How does a protein grip a surface where acidic and basic side chains sit among greasy ones, and where helices give way to loop? Charged groups want water or a partner, while hydrocarbon wants cover. That is the problem posed by this site on a VTC domain-containing protein from Streptomyces.

The target sequence is: MIPAVRAIARAAMAARPITLSELQARAELMARIDHSYLVPVEIFADFAARLTDPHRPGGPFQALCINGRRWFGYHSVYYDTPDLRTFHDHRQGRRYRYKIRERLYEDSGERQFEIKLKGRRGETLKRRQPLLPGEATLGRGPRGFLASVLRGTYGIAAPVDLVPSLVTDYRRATFVADGQRITCDAGLICRDAGTGRSVRADGGLVLVETKTAVSGHLTEADRLLHTYGLRAAEFTKYCGAMAALRPGLTASQWQRAVRAAFPRTAA

Our binder is a nanobody, which starts as: EVQLVESGGGLVQPGRSLTLSCAASGFILKFMRAGWYRQAPGKQRELVAAISGDSTTYADSVKGRFTISRDNAKNSIYLQMNSLRPEDTALYYCAAASRLNPSIQYWGQGTQVTVSS

Backbone model:
């Protein structure tokens, strides 16, 4: 087992559980502020132990539990134009920028068509619609949904020439408390859908994302991560993986995070 | 709110021993590269000893005489200085740096060690 996968599994099993319905009732984060951290497993273990401690003021962070499982396999296919318009919008820091993906929740077989967008204040907006068994990812239903979301959010038309650009596979554990959500991803494998090249993230790193509705201040989790000498990284799975797979696509603001996450490709 | 506070400096005779202490607040030393630097009058600041994880490093001039250690429960590092020489006279600084982002560094204000008859 990859060390980072073992680390998130151990942390999730040690925590008090929370059901999906309880998480949904408490976590109405339609718009949220996200911070990403590349966390070594030894630091992650200490971090998770502190947040899930039963004696934490305000109560411990609890781990999402569904049918006895506390960490989950995620398979995602990202879609972009052949000239990578959505990637370049992110690289250039454009105000109107989004990502399009299908996500397979491997433990349930559920498929979701998802769009992540940046709002006007830099918040992350997530919109999703289930895909029926056998439904084509870019069929009429999903394309109509995409068009509706982009029109409603940005007033723009959806691109019509979408193709698979990136495939990702990883394990996730999710922890919640006090209007905060933390996702902990491990064992990230990325494949360029166009070239077939693959990269693996460092097996000793957990990608931790802190998510909150409240803008303008650091959460307890953010502050704790800072005490280990960590700072939020310019890293998202789509942009970071594409930069690692095609080095000519990197940007100066991403270089440190990409090199840390995918050290074999930088060497 | 982030601090490194040195203590234990003073005047000692050659051949004697002294222990410096450095207490950290606002960050966790266990996961940092931490160490002692010194600066004698008219000289550049130099590394004396460092600890990172279980690995230690010493300047050649102090090997065999000085020992760095860390107490994770007290969030502190120590420098045991034996067989002190007049050449060890300097202002001793505690410092810590992130192992993942070395631009994140913290420094103490220093404690004076004077070795003379």
């Amino acid at each position: 087992m990859i060390p980072a996968v073992r680390a998130i599994a151990r942390a999730a099993m040690a925590a008090r559980p929370i059901t999906l319905s309880e998480l949904q009732a408490r976590a109405e984060l339609m718009a949220r502020i996200d911070h990403s951290y590349l966390v070594p497993v030894e630091i992650f273990a200490d971090f998770a132990a502190r947040l899930t401690d039963p004696h934490r003021p305000g109560g411990p962070f609890q781990a999402l539990c569904i049918n006895g499982r506390r960490w989950f396999g995620y398979h995602s296919v990202y879609y972009d134009t052949p000239d990578l318009r959505t990637f370049h919008d992110h690289r250039q820091g454009r105000r109107y920028r989004y990502k399009i993906r299908e996500r397979l929740y491997e433990d349930s077989g559920e498929r979701q068509f998802e769009i992540k967008l940046k709002g006007r204040r830099g918040e992350t907006l997530k919109r999703r619609q289930p895909l029926l068994p056998g439904e084509a990812t870019l069929g009429r239903g999903p394309r109509g949904f995409l068009a509706s979301v982009l029109r409603g959010t940005y007033g723009i038309a959806a691109p019509v020439d979408l193709v698979p650009s990136l495939v990702t596979d990883y394990r996730r554990a999710t922890f919640v408390a006090d209007g905060q959500r933390i996702t902990c991803d491990a064992g990230l494998i990325c494949r360029d859908a166009g070239t077939g090249r693959s990269v693996r993230a460092d097996g000793g790193l957990v990608l931790v994302e802190t998510k909150t509705a409240v803008s303008g201040h650091l959460t307890e989790a953010d502050r704790l991560l800072h005490t280990y000498g960590l700072r939020a990284a310019e890293f998202t799975k789509y942009c970071g993986a594409m930069a690692a797979l095609r080095p000519g696509l990197t940007a100066s603001q991403w270089q440190r995070a990409v090199r840390a996450a995918f050290p074999r490709t930088a060497a | 709110e982030v601090q490194l506070v040195e203590s234990g400096g003073g005047l000692v005779q050659p051949g004697r021993s002294l222990t410096l202490s450095c207490a950290a607040s606002g960050f966790i030393l266990k996961f940092m590269r931490a160490g002692w630097y010194r600066q004698a009058p008219g000289k550049q600041r130099e590394l004396v000893a460092a600890i990172s994880g279980d690995s230690t490093t010493y300047a050649d001039s102090v090997k065999g005489r000085f020992t760095i250690s860390r107490d994770n429960a007290k969030n502190s590092i120590y420098l045991q200085m034996n067989s002190l020489r007049p050449e060890d006279t300097a202002l001793y600084y505690c410092a810590a740096a992130s192992r993942l982002n070395p631009s994140i560094q913290y420094w103490g204000q220093g404690t004076q060690v004077t070795v003379s008859s």

Every structure and outcome here is a computed prediction, and real molecules may behave differently. Numbering runs sequentially along each chain, without an antibody scheme. We compare each variant with the incumbent, the best design so far.

So if I introduce R99F in the binder's CDR3, does predicted binding go down? Yes, it drops. R99 forms a salt bridge with the target's E42, which phenylalanine cannot do. The variant has no reliable placement on the target, so blaming the lost charge is an inference.

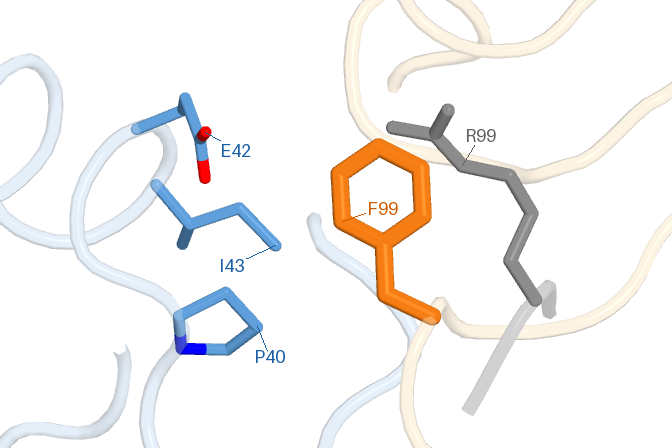
R99F near target P40, E42 and I43, with the old side chain gray, the new one orange and target residues blue. Here and below, any dashes link polar atoms that lie close in one sampled model; the text goes by what most predictions agree on, which may be fewer bonds.

Do S98R and L100I together strengthen the binder's predicted hold? No, it gets far weaker. In the incumbent's CDR3, S98 hydrogen-bonds to the backbone of target G229, and L100 rests against target P40 and L230. Arginine may be too large for serine's place, but the variant's geometry is uncertain and neither change is isolated.

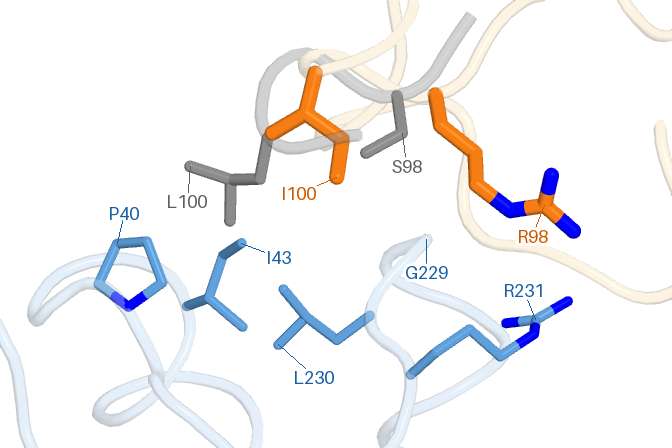
S98R and L100I beside target P40, G229 and L230.

What is the expected affinity change for I28L, in CDR1? A decrease. I28 lies against target Y228 and makes a backbone-to-backbone hydrogen bond with target T227. Leucine is similarly greasy but branches farther from the backbone, so shape may matter, though no trustworthy complex emerges to show how.

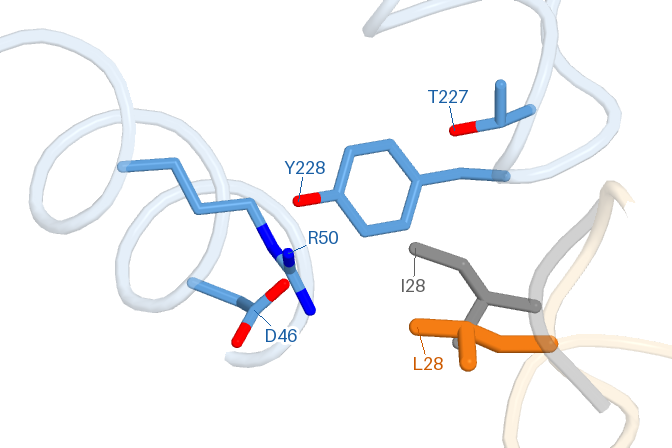
I28L beside target T227 and Y228.

Give a verdict on F31M: tighter, looser, or the same binding? Much looser, by prediction. This CDR1 ring touches target E42, I43, D46 and Y228, spanning two helical stretches. A slender, flexible methionine probably covers that surface less well, and the variant cannot be placed with confidence.

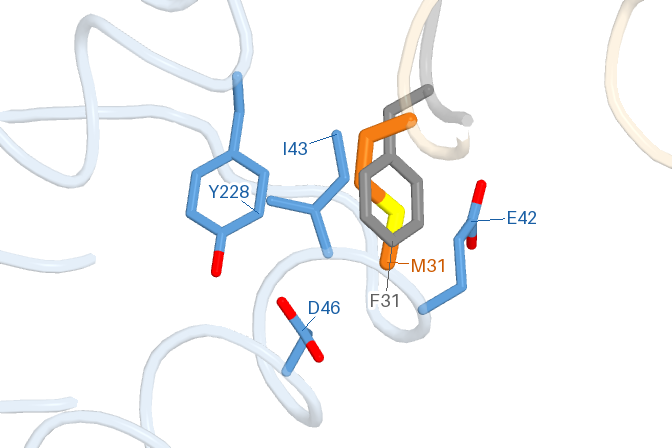
F31M among target E42, I43, D46 and Y228.

How is the computed favourability of binding affected by N101Y? It goes up. In CDR3, asparagine only grazes target R256, whereas tyrosine lies against it, and a broad ring plausibly suits arginine's flat end. Binder M32 gains target G229, while binder L100 trades target P40 for L38 and A260. This variant becomes the incumbent.

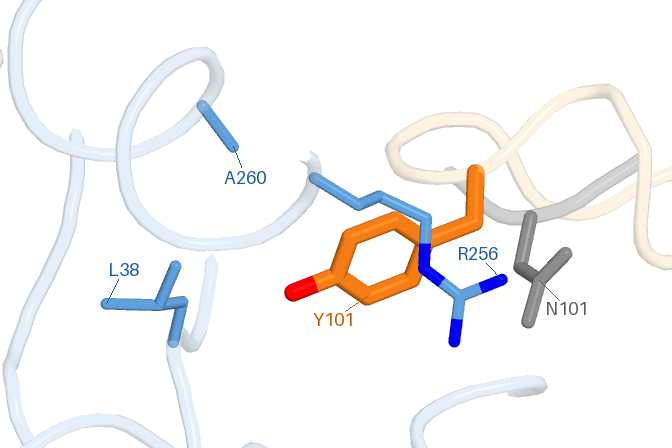
N101Y near target L38, R256 and A260.

What consequence does M32F have for predicted binding? Essentially none. The new CDR1 ring keeps methionine's contact with target G229 and adds Y228. Meanwhile CDR3 contacts rearrange, and binder R99 loses its salt bridge to target E42. Gains and losses may cancel, and M32 stays.

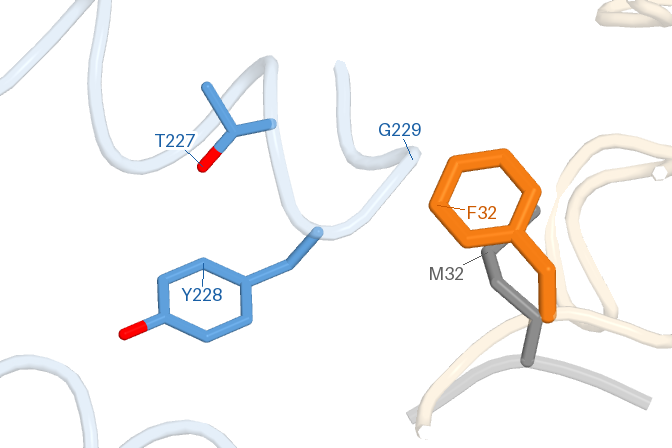
M32F beside target T227, Y228 and G229.

So if I introduce L100V, does modelled binding go down? No, it holds steady. Valine keeps target L230 and exchanges L38 and A260 for P40, while binder S103 gains a hydrogen bond to target R256. This greasy patch seems to accept the shorter side chain, but the incumbent stands.

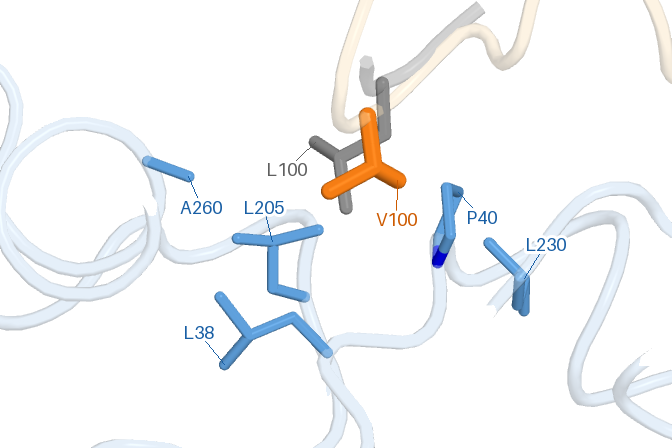
L100V among target L38, P40, L230 and A260.

Does I104Y strengthen how the binder holds on? No, predicted binding stays roughly where it was. This CDR3 isoleucine only brushes target G229 and R231, and tyrosine finds no lasting partner, so perhaps little is at stake. Binder S98 also loses its hydrogen bond to G229, without evident net cost. The change is set aside.

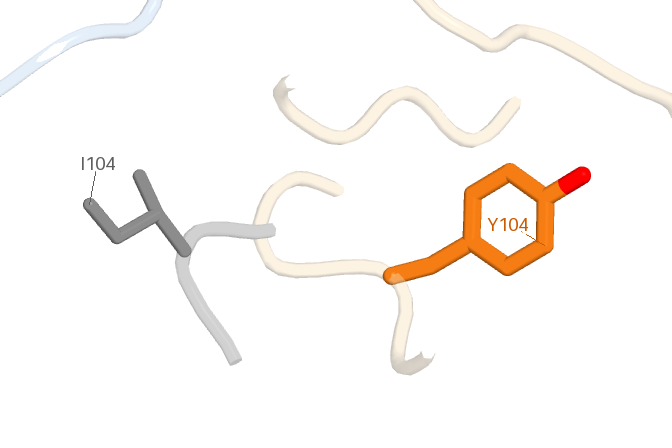
I104Y, with the old binder laid onto the new pose and no target residue close enough to draw.

What is the expected affinity change for G26N with L100V? An increase. In CDR1, N26 skims target H226 as well as the T227 that glycine brushed. V100 keeps target L38 and L230 and swaps A260 for P40. Binder F27, Y101 and I104 gain target G229, A260 and R256 respectively, although binder Y106 loses a hydrogen bond to target R231. Since L100V alone is neutral, the benefit presumably comes from G26N or from the pairing. Both enter the incumbent.

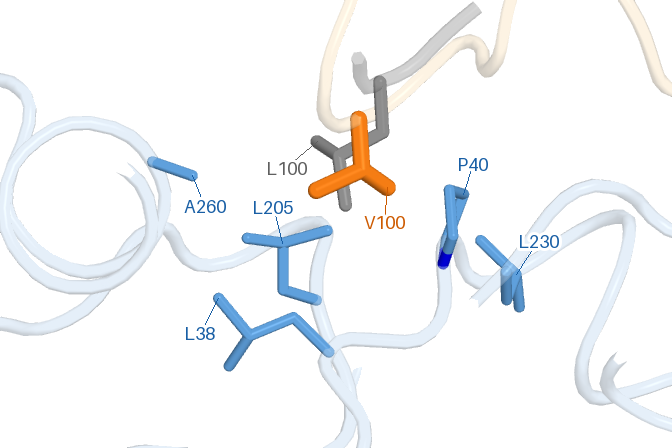
L100V, one of the paired changes, among target L38, P40, L230 and A260.

Your verdict on F31M in this background: tighter, looser, or the same? Looser, the prediction says. Methionine still reaches target I43, D46 and Y228 but loses E42. That supports our inference that the ring's breadth matters.

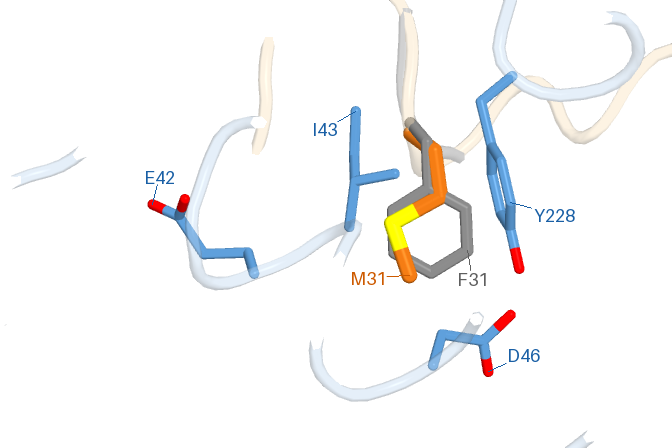
F31M beside target E42, I43, D46 and Y228.

How is the computed favourability of binding affected by S98L? It goes down sharply. In this incumbent, serine sits only lightly against target G229 and L230. Yet light contact need not mean spare room. Leucine may crowd the target's loop, although the variant gives no dependable structure to check.

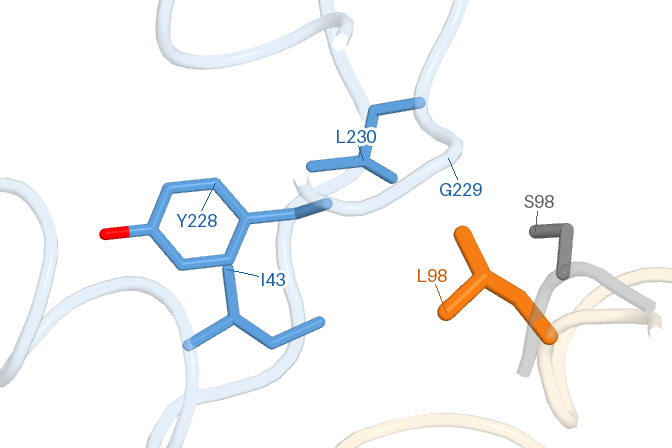
S98L near target Y228, G229 and L230.

What consequence do S98F and Y101Q have together? Predicted binding becomes much weaker. A bulky ring replaces the serine beside target G229 and L230, and the tyrosine that covers target R256 and A260 disappears. Either could hurt, and with no credible complex we cannot divide the blame.

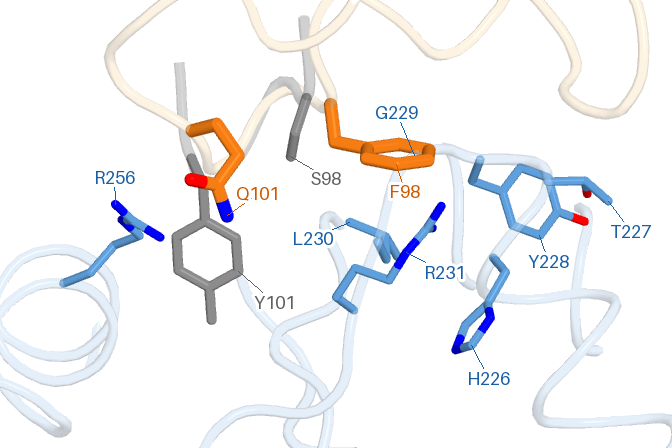
S98F and Y101Q laid onto the earlier design's pose, near target G229, L230 and R256.

So if I introduce F27N, does predicted binding go down? Yes, it drops steeply. Phenylalanine rests on target G229, whereas asparagine merely grazes target R50. Binder I28 loses its backbone bond to target T227, and binder M32 lets go of target Y228 and G229. Glycine leaves its backbone open to a ring, and that contact may help seat the rest of CDR1.

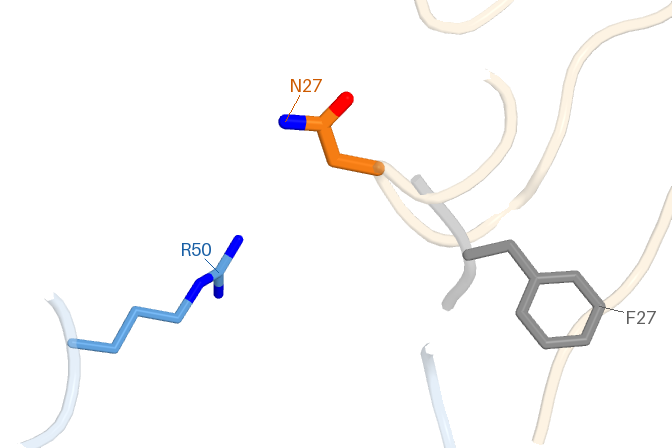
F27N near target R50, with the old binder laid onto the new pose.

Does Y101E strengthen the binder's grip? No, modelled binding gets weaker. Glutamate does form a salt bridge with target R256, but the ring's packing on R256 and A260 is gone, and binder V100 loses target L38 and L230. A charge pair must pay for shedding water, and here it apparently cannot replace the lost packing.

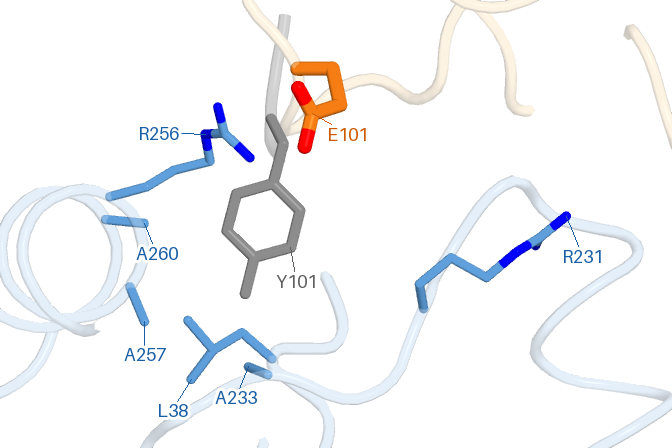
Y101E near target L38, R256 and A260.

What is the expected affinity change for R99L with Y101N? A large decrease. The salt bridge to target E42 and the packing on target R256 and A260 vanish, neither new residue finds a stable contact, and the binder shifts position. Earlier variants suggest that both changes could contribute.

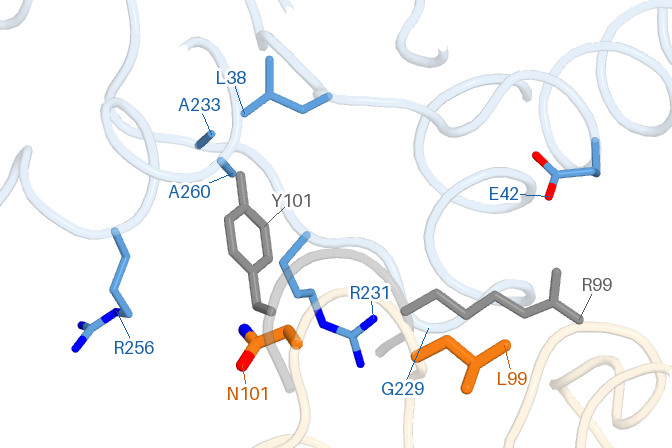
R99L and Y101N near target E42, R256 and A260.

Give a verdict on A97Q: tighter, looser, or the same? Tighter, by prediction. Neither alanine nor glutamine keeps contact with the target from this CDR3 position, so direct contacts do not explain the result. Binder S98, Y101 and I104 gain target G229, L230 and R231 respectively, while other CDR3 contacts lapse, so the loop may settle differently. A97Q joins the incumbent.

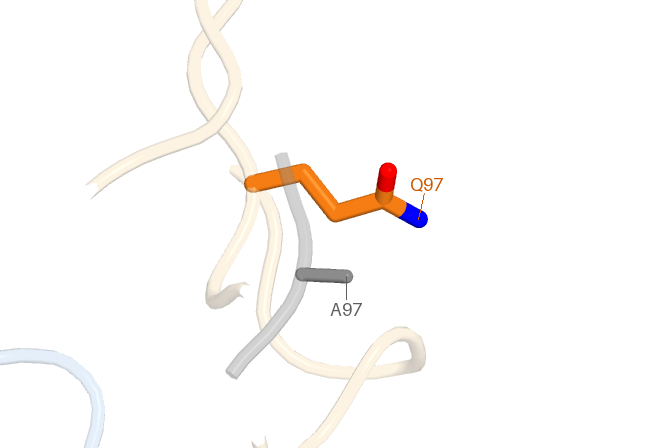
A97Q, with no target residue near enough to be shown.

How is the computed favourability of binding affected by F27L with I28Q? It is about unchanged. Leucine only brushes target G229 and nearby residues, where the ring made firmer contact. Q28 keeps isoleucine's backbone bond and packing, and adds hydrogen bonds to target R50 and T227. Those may offset the lighter touch at 27 and contacts lost by binder F31, M32 and S98. The incumbent remains.

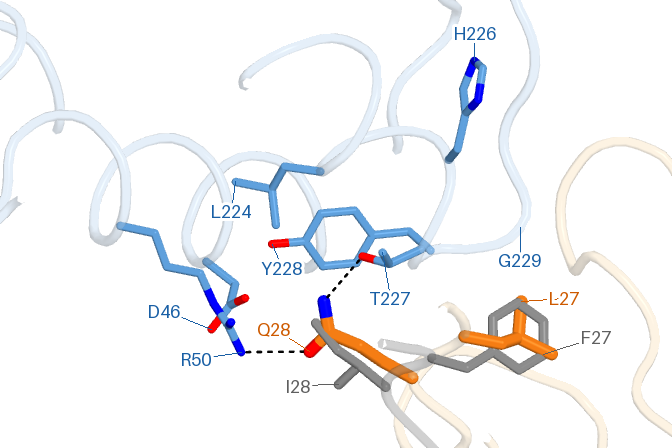
F27L and I28Q near target R50, T227, Y228 and G229.

The best design overall carries G26N, A97Q, L100V and N101Y. It is predicted to bind far better than the start, with moderate confidence in its modelled interface.

Its sequence is: EVQLVESGGGLVQPGRSLTLSCAASNFILKFMRAGWYRQAPGKQRELVAAISGDSTTYADSVKGRFTISRDNAKNSIYLQMNSLRPEDTALYYCAAQSRVYPSIQYWGQGTQVTVSS

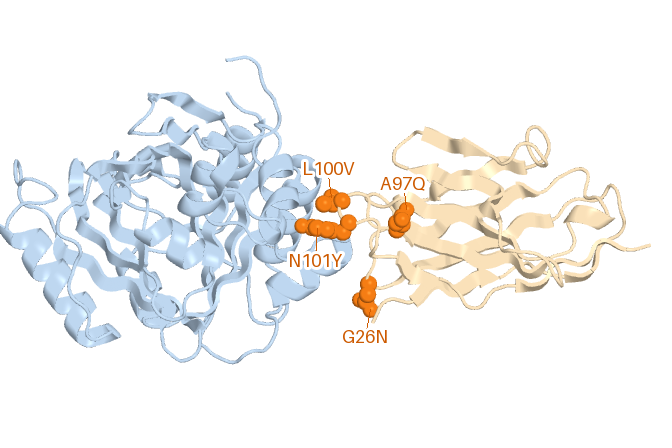
The whole final complex, with the target pale blue, the binder pale orange and side chains that differ from the start as orange spheres.

What, then, does this target want? In CDR1, the predictions favor a broad ring at 31 across target E42, I43, D46 and Y228, and a hydrophobic residue at 27 over target G229. Between them, binder 28 bonds backbone to backbone with target T227. Isoleucine serves there, as does glutamine when paired with L27.

In CDR3, they favor a small serine at 98 against the backbone of target G229, valine or leucine at 100 on target L230, and tyrosine at 101, which in the best design touches target L230 and R256 and hydrogen-bonds to the backbone of R231. Arginine is favored at 99, although its salt bridge is not a steady feature of that design. Binder Q97, and N26 alongside V100, seem to help despite little direct contact from 97 or 26, while 32 and 104 each tolerate a ring.

The predictions argue against bulk at binder position 98, asparagine at 27, leucine at 28, methionine at 31 and greasy replacements at 99. They also argue against trading the ring at 101 for an acid, however inviting the target's arginine looks.